# Substitutions in a nanobody modelled against an IS110 family transposase

The target was an IS110 family transposase from Flavobacteriaceae, possibly a single domain of it: MKNYQEVIGIDVSKNKLDAYGHNRGFHREFSNDVAGYKALLKWAKVKGQRVFFCFENTGHYSLKLAMYLASKKQVYVQENPVVIKRSSGVIRERNDVIDAIMIARYGWLHREELSPSELKDNELLEVGRLLALRDQLVRNRTGLKSTLSELKKLLSSSSTDTCCKTLVI

The starting binder was this 118-residue nanobody (VHH): QVQLQESGGGLVQAGGSLRLSCAASGTISRIIYSGWYRQAPGKEREFVATILIGINPDYADSVKGRFTISRDNAKNTVYLQMNSLKPEDTAVYYCAVVDPDSPGGPYWGQGTQVTVSS

Here is the predicted structure of the unmutated complex.
């Protein structure tokens, strides 16, 4: 990463991103969704400068950001939170702004040693889609079971005689 | 509210020295991150030096060995000692601080001009 003039450190939470440009010293909040990612890229761009993004791997909250950055051909580094914490020493006072600053600092200090992250092949995307589908099917199954249970009550109480006549003939 | 006032800028000949000060006032509980940034005409603001409590200072490559950042917690003041100044150091120098107990941030000063003549 040594040919980059800026690193954007990003503290990723469920609903928001706190972004900090190490060399420019600017901080800004964005939503953790596509609209926020679009605004982040617009804010991060400076004519004539190459920038990369640095953030912790925090599971599914950071996966959407990584997928968006990859889709826009942006260079980013995801790092283990433990590694970033070791590089910063012991800091007792933390907030989202300080976290973004520390992530940007980590990315800048180690820029000659860091390599761009890549999405693991499409397996993560497929697993995420399958899990979402499974959740939808489980919810639908629960609804169908409830509907079927109600129908069985109706059929056993009111339609038994009618059903028997229809099936015999 | 945090208010920052930079001082110590001015005109100096190449090879000279200046000491910048950044006094923080207002509703401050503590300052855990402080930094100096500079902006030359027509350029983007750039990092010069930062200091985080408990960690050695960080410096931009262009100033390493010539500039020293320090702080006085009793006075809530951050300093930048600039030695062996070069014409390319000419810029407006800005101080920035983060107080973890204040919303938003970093807080920025108005800047102080440093001009290094050849």

Numbering is sequential along each chain, with no antibody scheme applied, and residues belong to the binder unless marked as the target's. All structures and outcomes here are computer predictions of binding, not measurements.

The site combined a helical face of the target (including I98, I101, M102 and R105) with its strands and loop around Y20 to H27. CDR1 and CDR2 lay mostly against the helices, framework residues Y37, R45 and F47 met the strand region, and CDR3 reached both. Each trial was built on, and compared with, the best design so far, called the reference.

## 1. V98→F

The predicted effect of V98→F was strongly negative. In CDR3, V98 had rested against target I98, a close match between two aliphatic side chains. With phenylalanine, the complex could no longer be placed reliably, which suggests there was too little room for a ring.

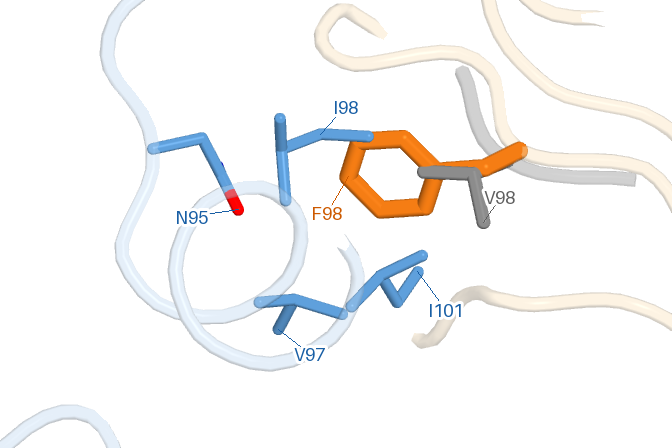
V98→F near target N95, V97, I98 and I101, with the old side chain gray, the new one orange and target residues blue. The close-ups each come from a single predicted structure, whose polar contacts are dashed; some don't hold up in repeat predictions, and the text doesn't count them.

## 2. G104→T

G104→T was computed to be highly unfavorable. This CDR3 glycine had only grazed target V97, yet the variant had no dependable binding pose. Glycine allows backbone angles that β-branched threonine resists, so the cost may have come from loop shape.

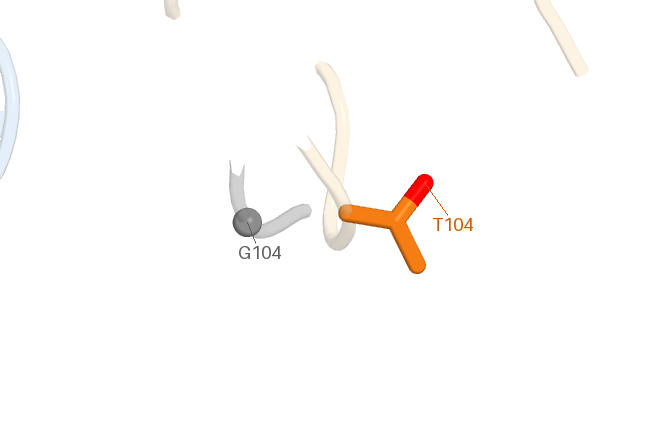
G104→T overlaid on the reference pose, with no target residue close enough to show.

## 3. Y33→D/I55→N

For Y33→D/I55→N, the predicted effect was negative and large. Y33 in CDR1 had lain against target I101, and I55 in CDR2 against target S88; afterwards, no credible pose emerged. A carboxylate beside an isoleucine is a plausible liability, although the two substitutions were not separated.

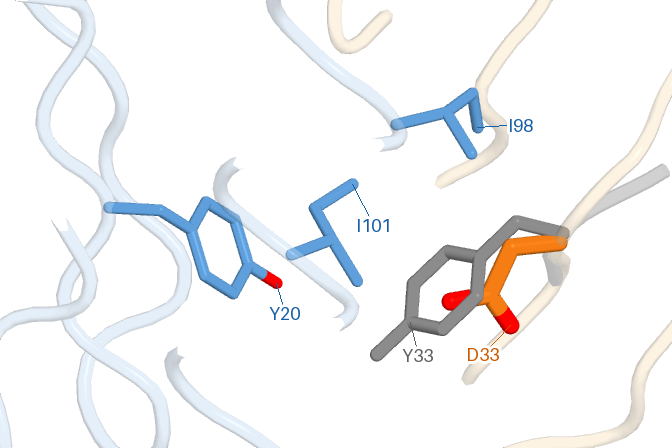
Y33→D overlaid on the reference pose, near target Y20, I98 and I101.

## 4. G104→F/G105→S

Replacing both CDR3 glycines, in G104→F/G105→S, was computed to be very unfavorable. G104 had brushed target V97, while G105 made a backbone hydrogen bond to target H27. The variant's placement was uncertain. Side chains here may have distorted the loop, but either substitution could have been responsible.

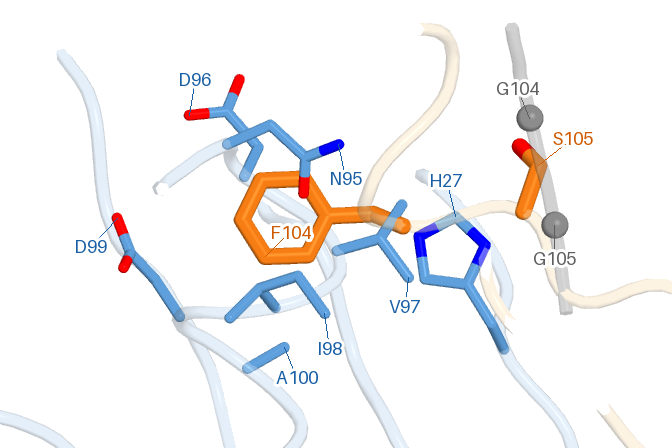
G104→F/G105→S overlaid on the reference pose, with target H27, N95, V97 and I98 among the neighbors.

## 5. G105→Y

On its own, G105→Y had a strongly negative predicted effect. The glycine's backbone bond to target H27 gave way to a complex with no trustworthy pose. A side chain adds nothing directly to a backbone bond, and this one may have crowded the target strand or bent the loop away.

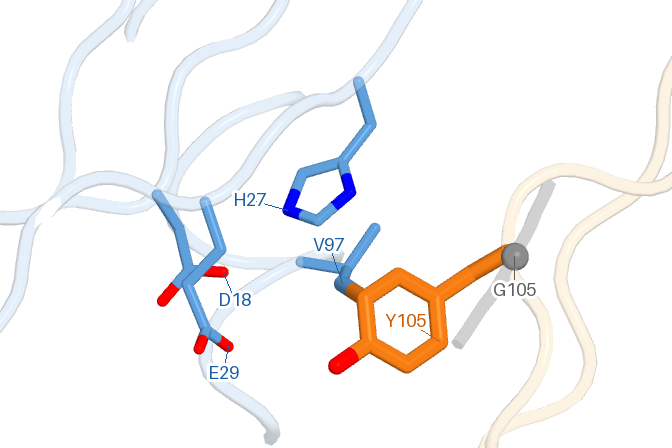
G105→Y beside target D18, H27, E29 and V97.

## 6. V98→I/G105→W

The pair V98→I/G105→W was computed to be unfavorable by a wide margin. Neither the packing of V98 on target I98 nor the bond from G105 to target H27 could be followed, as the pose became unreliable. Given trial 5, tryptophan alone might account for this, leaving the milder isoleucine substitution unjudged.

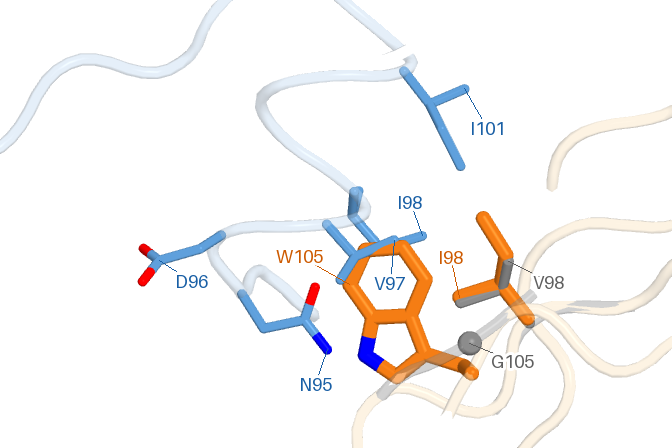
V98→I/G105→W overlaid on the reference pose, near target N95, D96, V97, I98 and I101.

## 7. I55→G

The predicted effect of I55→G was positive, and this variant became the reference. I55 had leaned on target S88, whereas glycine made no persistent contact.

The gains appeared nearby: Y33 reached target M102, L52 packed against target R105, and N56 formed a backbone hydrogen bond to that arginine. Meanwhile, D58 lost its salt bridge to target R105, and Y37 its packing on target N23. Removing a branched side chain probably let CDR2 settle differently against the helix, which seems to have outweighed the losses.

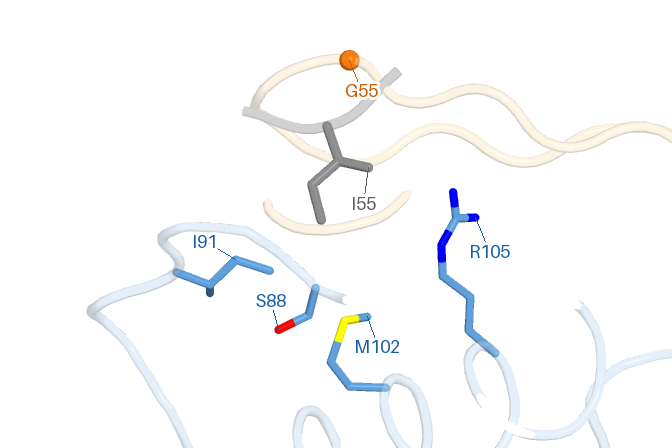
I55→G with target S88, I91, M102 and R105.

## 8. P100→T

P100→T was computed to be unfavorable. The CDR3 proline had packed on target E93 and made a backbone hydrogen bond to target N95. Threonine kept the packing but lost the bond, suggesting that the rigid ring had held the backbone in position.

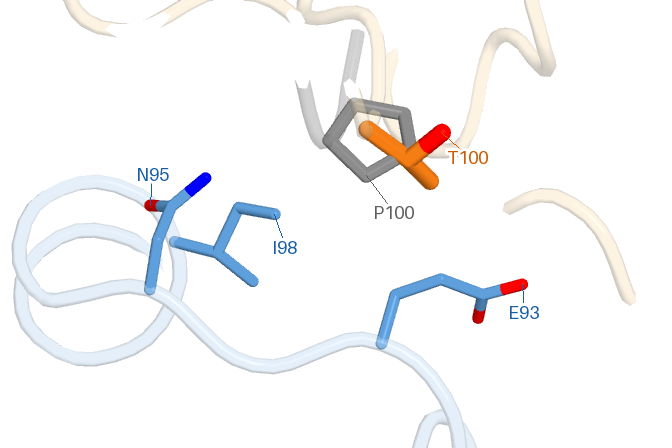
P100→T next to target E93, N95 and I98.

## 9. D99→E/P103→S

With D99→E/P103→S, the predicted effect was negative. Both CDR3 positions remained peripheral: E99 skimmed target N95, as aspartate had, and also target I98, while S103 kept proline's faint contacts with target H27 and V97. These small differences do not explain the decline.

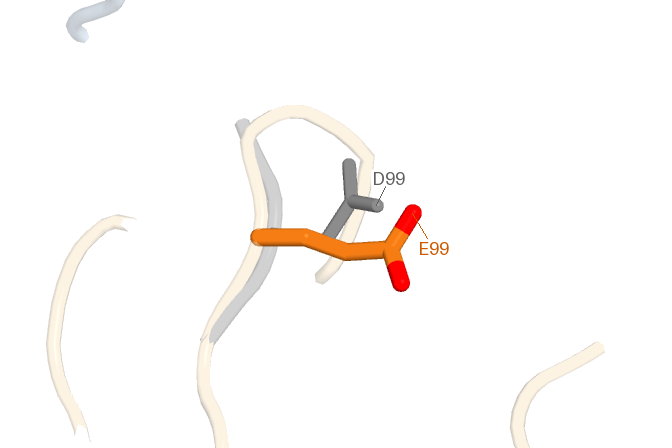
D99→E, with no target residue near enough to be drawn.

## 10. Y33→F/D58→Q

Y33→F/D58→Q proved highly unfavorable in the computation, and the binder shifted on the target. F33 retained target I101 but lost target M102. In CDR2, D58 had hydrogen-bonded to target H22 and packed on target L109; Q58 lay against target R105 instead. The longer glutamine may have fitted poorly, though the missing tyrosine hydroxyl could also have mattered.

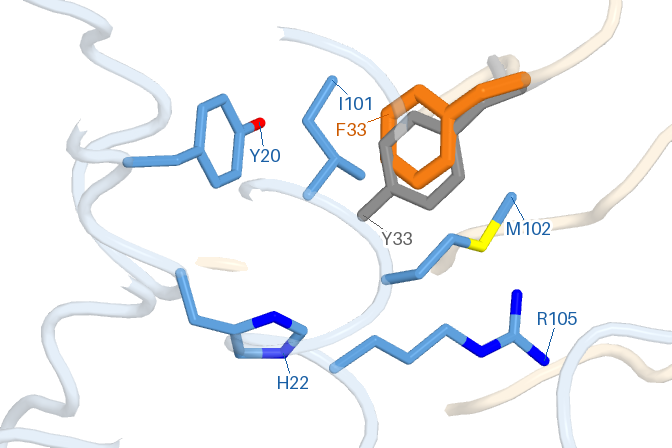
Y33→F among target Y20, H22, I101, M102 and R105.

## 11. R30→Y/Y33→M

A large negative effect was predicted for R30→Y/Y33→M. In CDR1, R30 had formed a salt bridge with target E93, and Y33 had covered target I101 and M102. The variant found no convincing pose. Tyrosine cannot replace the charge and methionine lacks a flat ring, so either loss could have contributed.

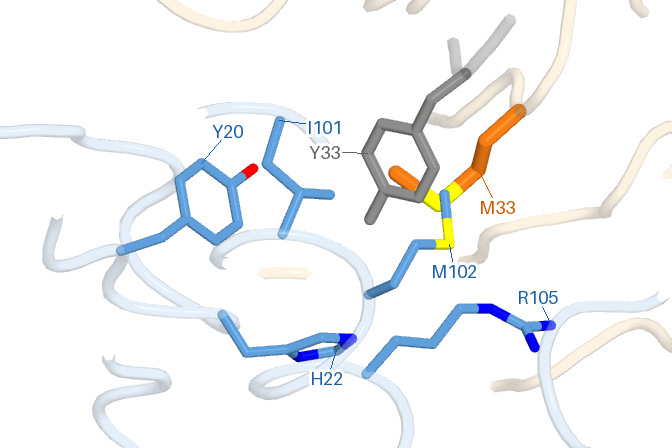
Y33→M alongside target Y20, H22, I101, M102 and R105.

## 12. Y33→H/P103→R

Y33→H/P103→R was computed to be favorable, and both substitutions joined I55→G in the reference. Histidine kept a ring against target I101, though it did not hold target M102 in this model. Where proline had only brushed target H27 and V97, R103 packed on target N95. Arginine's reach may have given CDR3 an extra foothold, but the gain belonged to the pair.

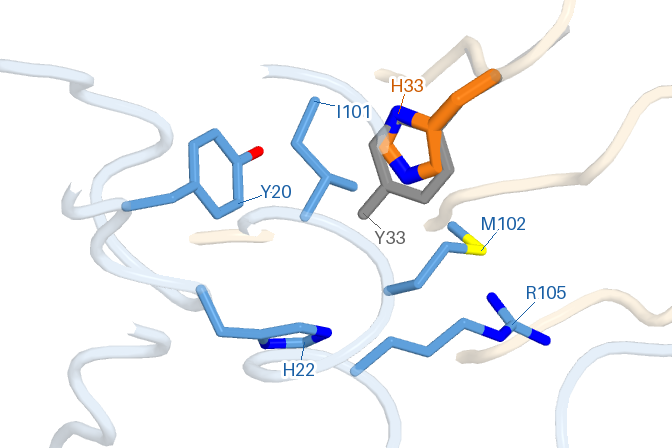
Y33→H with target Y20, H22, I101, M102 and R105 around it.

## 13. R30→K/I32→G

The predicted effect of R30→K/I32→G was sharply negative. R30 had paired with target E93, while its CDR1 neighbor I32 packed on target E93 and I98. No reliable pose remained. Lysine preserves the charge, which makes the lost isoleucine the likelier cause, although this trial could not establish that.

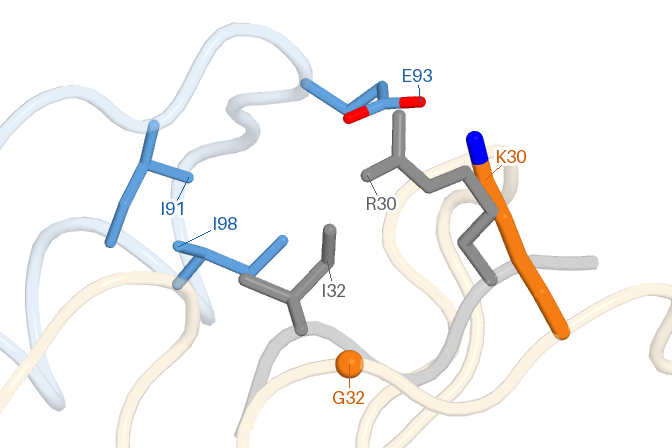
R30→K/I32→G overlaid on the reference pose, near target I91, E93 and I98.

## 14. R103→I

R103→I was computed to be strongly unfavorable. Arginine had lain against target N95, and with isoleucine the binder's position became uncertain. A short, branched hydrocarbon is probably a poor substitute for a long, flexible side chain beside this polar loop residue.

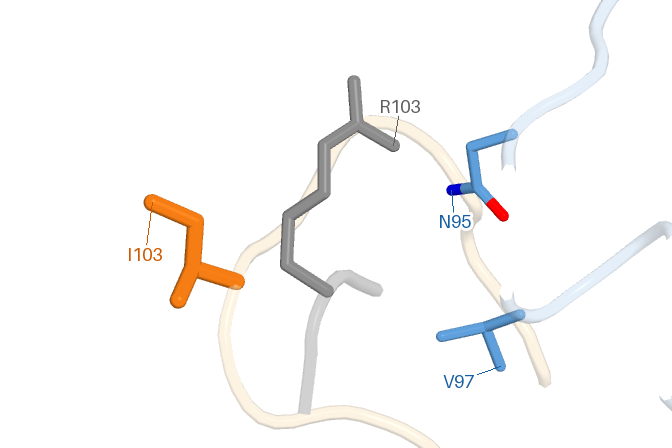
R103→I overlaid on the reference pose, beside target N95 and V97.

## 15. S102→A/R103→Q

For S102→A/R103→Q, the predicted effect was very negative. S102 in CDR3 had lightly touched target N95 and V97, and alanine kept only the former. Q103 had no lasting contact to replace arginine's packing on target N95. Polarity alone therefore seemed insufficient at 103, though the alanine may have shared the blame.

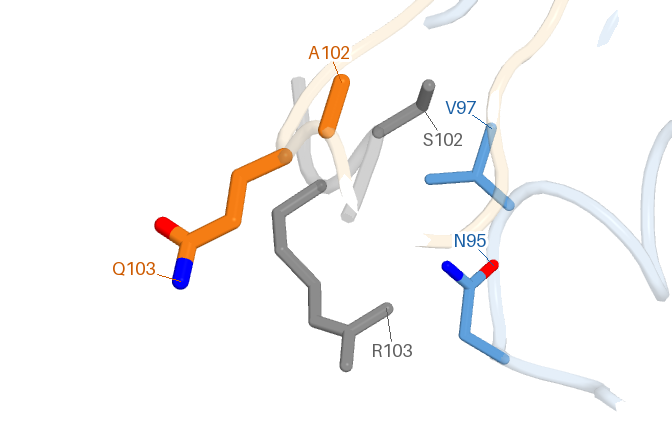
S102→A/R103→Q near target N95 and V97.

## 16. I32→A

Trimming the side chain with I32→A was computed to be highly unfavorable. Isoleucine had packed against target E93 and I98, and the alanine variant lacked a well-defined pose. This single substitution supported the suspicion from trial 13 that position 32 needed nonpolar bulk.

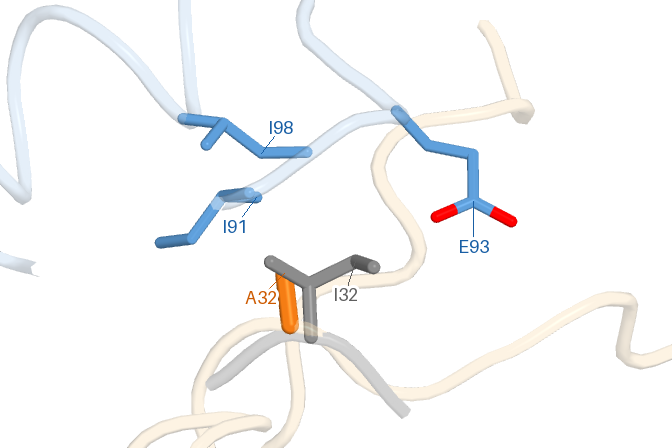
I32→A overlaid on the reference pose, facing target I91, E93 and I98.

## 17. D58→N/D99→S

D58→N/D99→S had a positive predicted effect, and both substitutions were carried into the reference. N58 kept aspartate's hydrogen bond to target H22 and its packing on target L109, while S99 still only skimmed target N95 and I98. Elsewhere, T50 lost a hydrogen bond to target R105.

The contacts do not account for the gain. Shedding two negative charges that had no salt-bridge partner may have lowered the cost of desolvation, but neither substitution was tested alone.

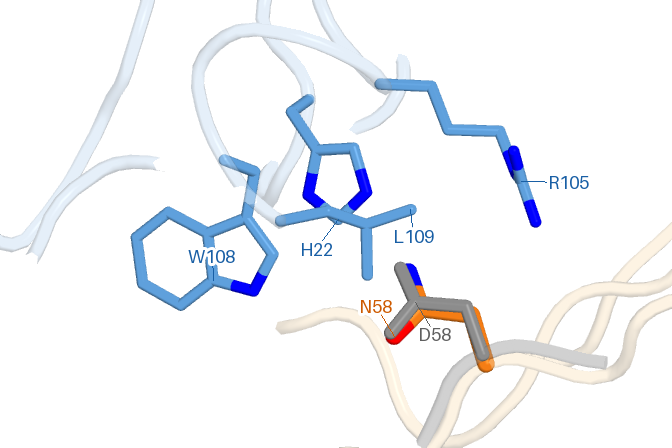
D58→N with target H22, R105, W108 and L109.

## 18. I32→E/G104→H

I32→E/G104→H was computed to be strongly unfavorable. I32 had nestled against target I91 and I98, and G104 had just brushed target H27; the variant could not be placed with confidence. Glutamate brought charge to a nonpolar patch near target E93, and histidine removed glycine's flexibility. Earlier trials made either explanation plausible.

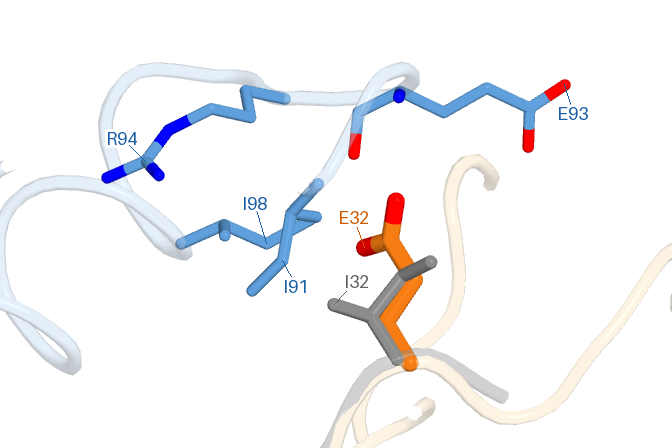
I32→E overlaid on the reference pose, near target I91, E93, R94 and I98.

## The best design and what this target wants

The best design came from trial 17 and carried Y33→H/I55→G/D58→N/D99→S/P103→R. Its predicted binding was far better than that of the start, with a confidently modelled interface.

Its sequence was: QVQLQESGGGLVQAGGSLRLSCAASGTISRIIHSGWYRQAPGKEREFVATILIGGNPNYADSVKGRFTISRDNAKNTVYLQMNSLKPEDTAVYYCAVVSPDSRGGPYWGQGTQVTVSS

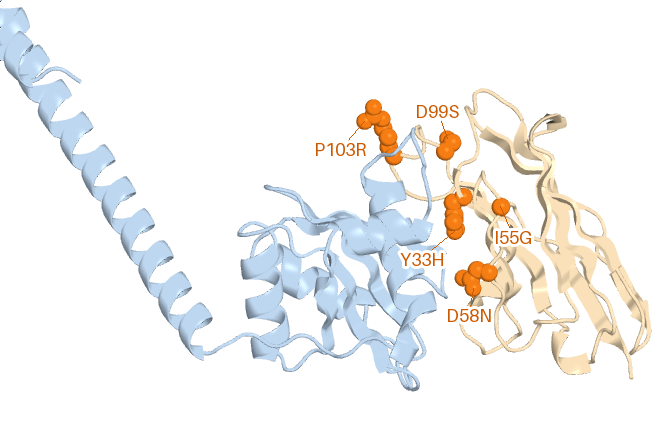
The whole final complex, with the target pale blue, the binder pale orange and side chains that differ from the start as orange spheres.

The predictions favored closely fitted side chains on the target's hydrophobic patch: I32 against target I91 and I98, V98 against target I98 and I101, and H33 against target I101 and M102, the latter contact being present again in the final model. In CDR2, they favored glycine at 55, with L52 and the N56 backbone meeting target R105. An asparagine-sized residue at 58 suited target H22 and L109.

In CDR3, the models favored P100 for its backbone bond to target N95, and glycines at 104 and 105. Arginine was preferred at 103, although it was not a steady contact in the final model. Serine at 99 was supported only alongside N58.

The framework also carried much of the interface, with Y37 hydrogen-bonded to target Y20, F47 pairing backbones with target N23, R45 against target F26, and D61 salt-bridged to target R111. These positions were never varied, so their preferences remain unknown.

The predictions argued against shrinking I32, putting a ring at 98, replacing P100 or adding side chains at 104 and 105. With less certainty, since those substitutions came in pairs, they also disfavored acidic residues facing the hydrophobic patch and a longer side chain at 58.